Q: The target is small ribosomal subunit protein uS10: MATKKIRIRLKAYEHRILDAAAEKIVETAKRTNAEVSGPIPLPTDRSVYTVIRATHKYKDSREQFEMRTHKRLIDIIEPTQKTVDSLMKLDLPSGVNIEIKL

The starting binder is a nanobody: EVQLLESGGGEVQPGGSLRLSCAASGFTLSDVVMSWYRQAPGKQREWVSTIIDTEFIYYAESVKGRFTISRDNAKNTLYLQMSSLRAEDTAVYYCAKGLLFPGWDREAYMDYWGQGTLVTVKP

Computed backbone of the complex, before any changes:
Amino acid sequence: MATKKIRIRLKAYEHRILDAAAEKIVETAKRTNAEVSGPIPLPTDRSVYTVIRATHKYKDSREQFEMRTHKRLIDIIEPTQKTVDSLMKLDLPSGVNIEIKL
Amino acid sequence: EVQLLESGGGEVQPGGSLRLSCAASGFTLSDVVMSWYRQAPGKQREWVSTIIDTEFIYYAESVKGRFTISRDNAKNTLYLQMSSLRAEDTAVYYCAKGLLFPGWDREAYMDYWGQGTLVTVKP
Repeated sequence: MATKKIRIRLKAYEHRILDAAAEKIVETAKRTNAEVSGPIPLPTDRSVYTVIRATHKYKDSREQFEMRTHKRLIDIIEPTQKTVDSLMKLDLPSGVNIEIKL
Repeated sequence: EVQLLESGGGEVQPGGSLRLSCAASGFTLSDVVMSWYRQAPGKQREWVSTIIDTEFIYYAESVKGRFTISRDNAKNTLYLQMSSLRAEDTAVYYCAKGLLFPGWDREAYMDYWGQGTLVTVKP
């Protein structure tokens, strides 16, 4: 137990809101003099959905929809009380899944 | 399988005290951020307290000085000691696995909630 850190894993379907959330977190940690590692992009998860559109006439059209889950990793190393206080006040955009591990 | 079981709720008079317990299984409490939330009838869920390791403990302004969050790692149990209770503290109290600050609360993190325990403060 030599170094305490807070590991934040961010996931979203839209990379723009993901990067905005990550930037807010990193900026806040740096402003409060915490050491920050990241945001590190993690491999994007892909899900492909096939929807079969059959019309009454004779069109059997297939449409494929791709959902990408973009991911970022942020480590805040040896966070201070001020750092965590400031993070607590952040208002992050909806649509970002956030997981925190110690 | 992750399970959270709250207990210790009940009826209490204003100014009284209760201690809530949240027994956790399927994970180790000391490896994660743990929080308490509450929901009064007809209101949105409200963040109450968060513990991040032993060094970082946070309370909503409405409960600061009256509630104390703690944990017992040997029992893998989270606690909320409530004192100086008021009528507005009446709610179902939930423990939650993960960091659930007010601005970070999203439905995607609610998969690891307990069933809740009712606290009623009689007027």

Where is the site?

A: It spans target Pro79 to Leu102: a helix bearing Val84, Leu87 and Met88, a loop, and a strand from Asn97 to Lys101. Numbering is sequential along each chain. All structures and binding outcomes here are computed, not measured.

Q: What does V32Y+F56W do?

A: The starting design has no reliable pose, so the contacts of its Val32 (CDR1) and Phe56 (CDR2) are unknown. Computed binding goes up, and both mutations are kept. Tyr32 lies against target Glu99 and Lys101, while Trp56 covers target Thr80, Gln81 and Val84 and hydrogen-bonds to Gln81. The larger aromatics may anchor strand and helix together.

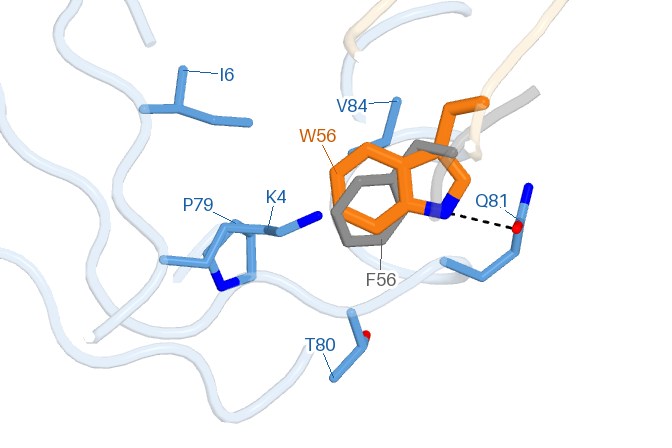
F56W near target Thr80, Gln81 and Val84, with the old side chain gray, the new one orange and target residues blue. Only one of the repeated predictions is pictured each time, with dashes for its possible hydrogen bonds; the text goes by what most predictions agree on, which may be fewer bonds.

Q: And G98H, in CDR3?

A: Binder Gly98 shares a backbone hydrogen bond with target Ile100. The predicted effect is strongly negative, with no dependable pose. Such close backbone pairing probably leaves little room for a side chain.

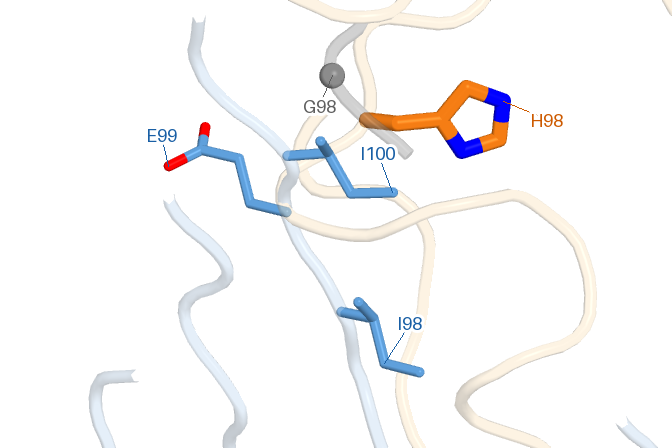
G98H overlaid on the earlier pose, beside target Ile98, Glu99 and Ile100.

Q: What about L100S+F101L, further along CDR3?

A: Binder Leu100 has no consistent contact, while Phe101 rests on target Leu87 and Met88. Computed binding goes down sharply, and the placement becomes uncertain. Lost hydrophobic bulk at either position could be responsible.

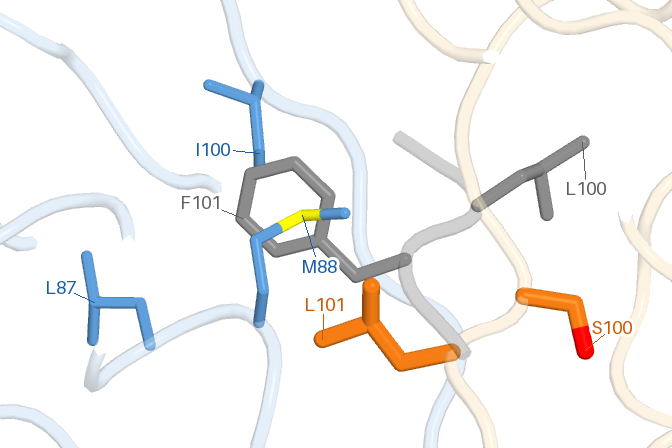
L100S+F101L near target Leu87, Met88 and Ile100.

Q: How does D31E+I52V+P102I fare, with one mutation in each CDR?

A: Binder Asp31 pairs backbones with target Leu102, which Ile52 also touches; Pro102 has no regular partner. The trio is predicted to boost binding greatly and becomes the best design so far. Glu31 keeps the backbone bond and adds a salt bridge to target Lys101, and Val52 still meets target Leu102. Ile102 lies against target Met88 and bonds to its backbone. Glutamate's reach and the backbone NH gained by replacing proline may both help, but their shares cannot be separated.

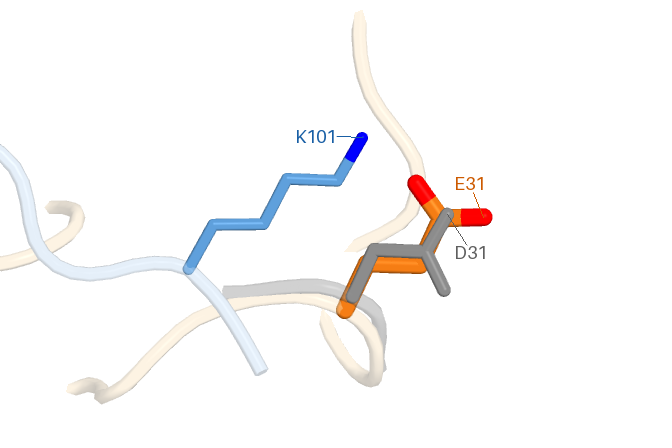
D31E beside target Lys101.

Q: What happens with Y58W+D111Y?

A: In CDR2, Tyr58 sits on target Val84 and Met88; in CDR3, Asp111 grazes target Asn97. Computed binding goes down steeply. Trp58 adds contacts with target Gln81 and Asp85, and Tyr111 finds no lasting partner. The binder shifts, and its Glu31 no longer packs against target Lys101, so local gains seem to cost fit elsewhere.

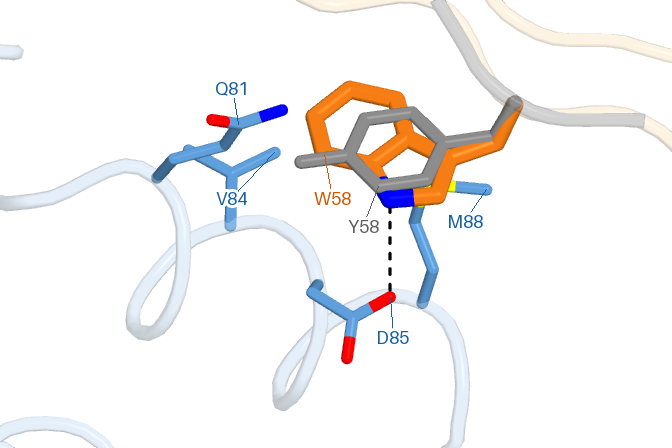
Y58W, with the old binder overlaid on the new pose, near target Gln81, Val84, Asp85 and Met88.

Q: And L100S alone?

A: In the best design so far, Leu100 nestles among target Leu87, Met88 and Ile100. Serine is predicted to diminish binding severely, leaving no credible pose. It is probably too small and polar for this hydrophobic patch.

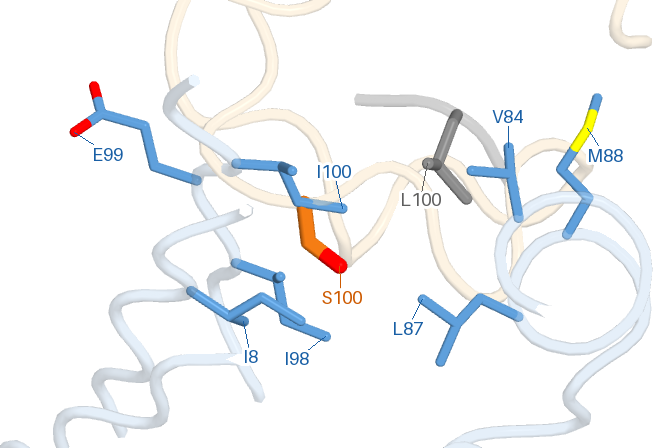
L100S overlaid on the earlier pose, among target Leu87, Met88 and Ile100.

Q: What comes of E31R+W56V+L100Q?

A: Binder Glu31 pairs with target Lys101, Trp56 covers target Lys4 and the start of the helix, and Leu100 fills the hydrophobic patch. The predicted effect is heavily negative, and no clear pose emerges. Charge repulsion, a lost ring and buried polarity are all plausible causes.

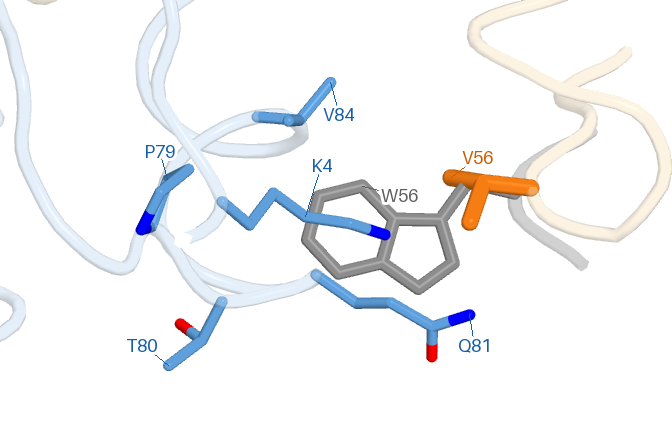
W56V overlaid on the earlier pose, near target Lys4, Pro79, Gln81 and Val84.

Q: How about W56Y+D105E+D111S?

A: Binder Trp56 holds that same surface. In CDR3, Asp105 lacks a stable contact and Asp111 brushes target Asn97. Computed binding goes far down, without a trustworthy pose. The smaller ring is a natural suspect, though this variant does not isolate it.

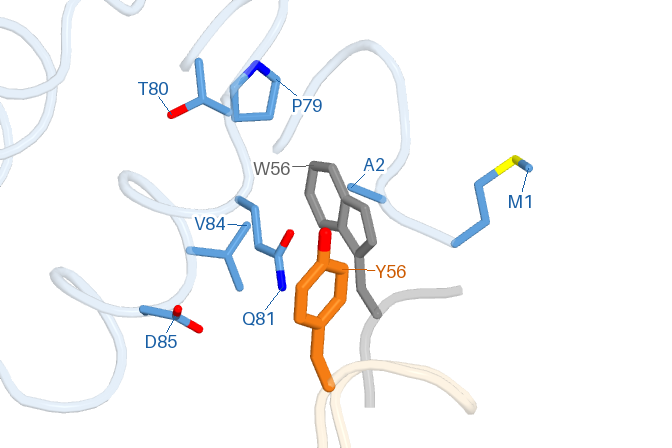
W56Y near target Pro79, Thr80, Gln81 and Val84.

Q: What does G103K do?

A: Gly103, in CDR3, only skims target Met88. The predicted effect is positive, and the mutation is carried forward. Lys103 lies against target Asp91, where opposite charges may help, although no salt bridge appears.

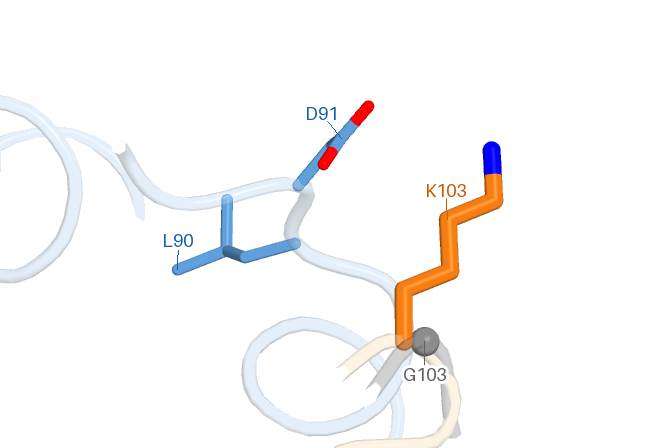
G103K beside target Leu90 and Asp91.

Q: And L100E+F101I?

A: Binder Leu100 occupies its patch, and Phe101 now contacts target Leu87, Leu92, Ile98 and Ile100. The pair is predicted to diminish binding greatly, with the pose unresolved. Burying a charge is probably costly, and isoleucine may not fill the ring's space.

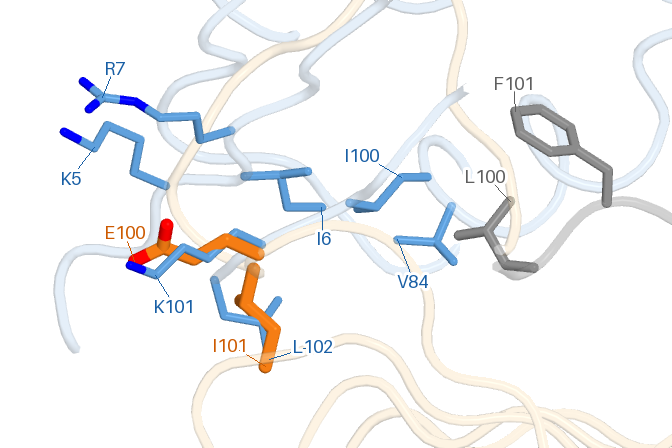
L100E+F101I overlaid on the earlier pose, with target Val84, Ile100 and Leu102.

Q: What about I102L+Y112R, both in CDR3?

A: Binder Ile102 holds target Met88, while Tyr112 just reaches target Glu99. Computed binding is essentially unchanged, so neither mutation is kept. Leu102 preserves the backbone bond, and Arg112 hydrogen-bonds to target Asn97 and the Ile98 backbone. Binder Lys103 loses target Asp91, perhaps offsetting the gains.

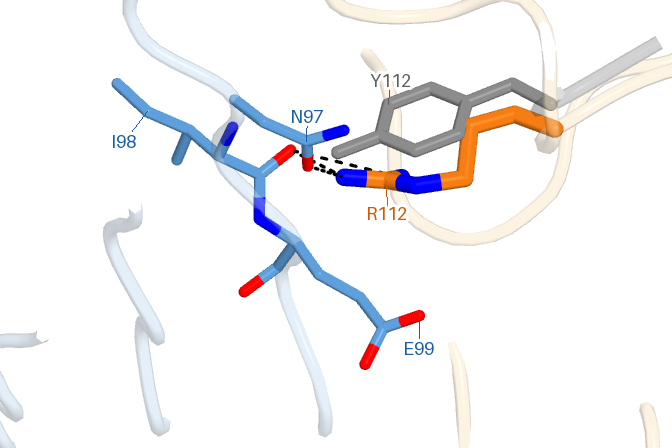
Y112R beside target Asn97, Ile98 and Glu99.

Q: How does T50Y+W56E fare, in CDR2?

A: Binder Thr50 lightly touches target Met88, and Trp56 spans target Pro79, Thr80, Gln81 and Val84. Computed binding goes down drastically, and no pose is convincing. Tyrosine may crowd the interface, while glutamate lacks tryptophan's broad face.

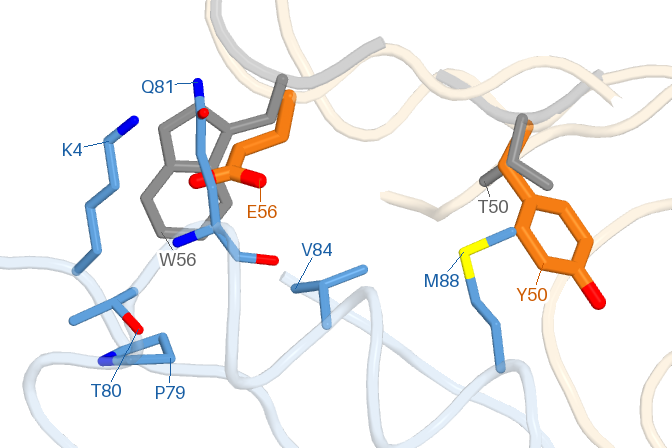
T50Y+W56E overlaid on the earlier pose, near target Gln81, Val84 and Met88.

Q: What follows from S30A+F101H+Y112F?

A: Binder Ser30 (CDR1) and Tyr112 make glancing contact with target Leu102 and Glu99 respectively, whereas Phe101 sits in the hydrophobic cluster. The predicted effect is very negative, with no settled pose. Histidine's polarity is a likely cause, but the other mutations may contribute.

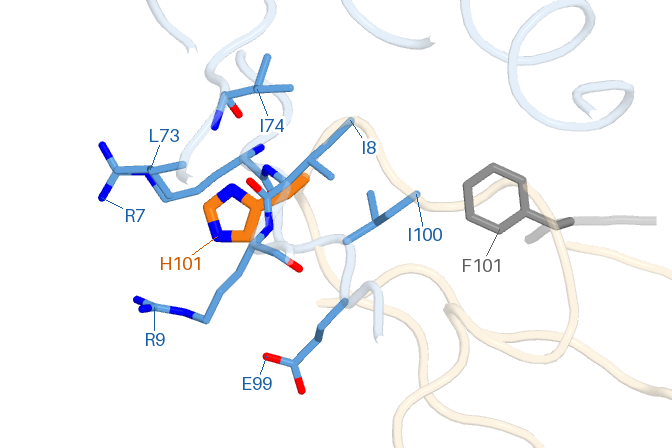
F101H overlaid on the earlier pose, with target Ile8, Glu99 and Ile100.

Q: And A108Q?

A: Ala108, in CDR3, tucks against target Gly95. Glutamine is predicted to diminish binding sharply, and the binder cannot be placed reliably. The space beside this loop probably suits only a small residue.

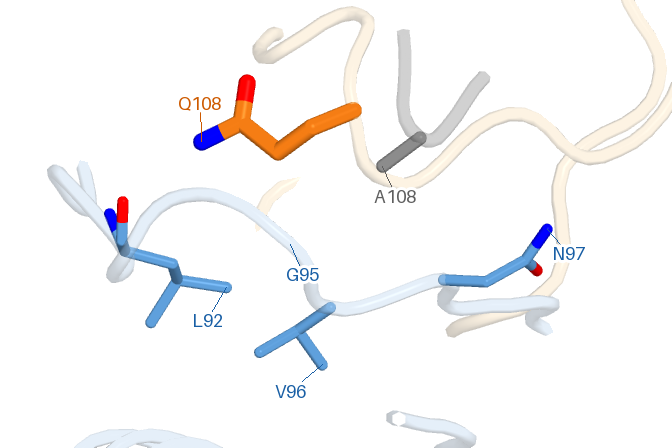
A108Q overlaid on the earlier pose, near target Gly95, Val96 and Asn97.

Q: What does D105N do?

A: Binder Asp105 now rests on target Ser94. The predicted effect is about neutral, and aspartate stays. Asparagine makes the same contact, suggesting that the charge matters little.

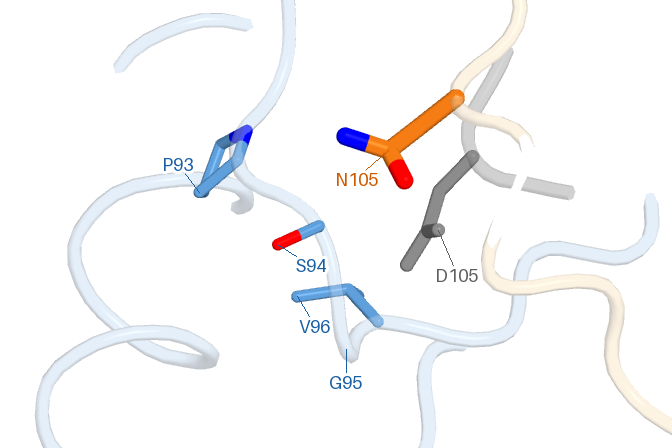
D105N near target Pro93, Ser94 and Gly95.

Q: What about Y58D+G98A?

A: Binder Tyr58 lies along target Val84, Asp85 and Met88 and bonds to the Gln81 backbone; Gly98 pairs with target Ile100. Computed binding goes down a long way, leaving the pose in doubt. Aspartate may repel target Asp85, and alanine may obstruct the backbone pairing, as histidine seems to.

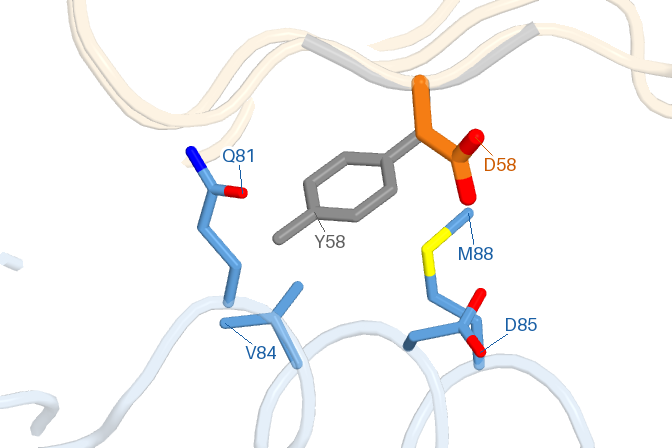
Y58D overlaid on the earlier pose, near target Gln81, Val84, Asp85 and Met88.

Q: Which design is best overall?

A: It carries D31E+V32Y+I52V+F56W+P102I+G103K, with a confidently modeled interface and computed binding far above the start: EVQLLESGGGEVQPGGSLRLSCAASGFTLSEYVMSWYRQAPGKQREWVSTIVDTEWIYYAESVKGRFTISRDNAKNTLYLQMSSLRAEDTAVYYCAKGLLFIKWDREAYMDYWGQGTLVTVKP

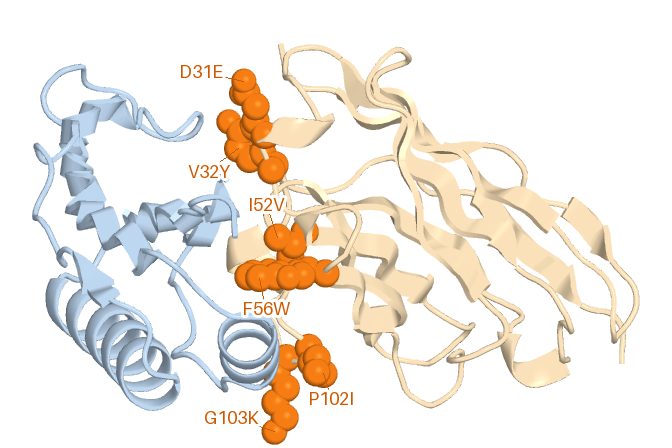
The final complex, with the target pale blue, the binder pale orange and mutated side chains as orange spheres.

Q: What does this target want from a binder?

A: The predictions favor a hydrophobic center, with binder Leu100 and Phe101 between the target's helix and strand, and aromatic Trp56 and Tyr58 along the helix. Backbone bonds frame it, joining binder Val33 and Gly98 to target Ile100, Glu31 to target Leu102, and Ile102 to target Met88.

At the rim, they favor binder Tyr32 over the strand, together with complementary charges: binder Glu31, Lys97 and Lys103 facing target Lys101, Glu99 and Asp91 respectively.

They disfavor bulk at binder positions 98 and 108 and polarity at 100. Replacing binder Trp56, Tyr58 or Phe101 also looks risky, though that evidence comes only from combined mutations.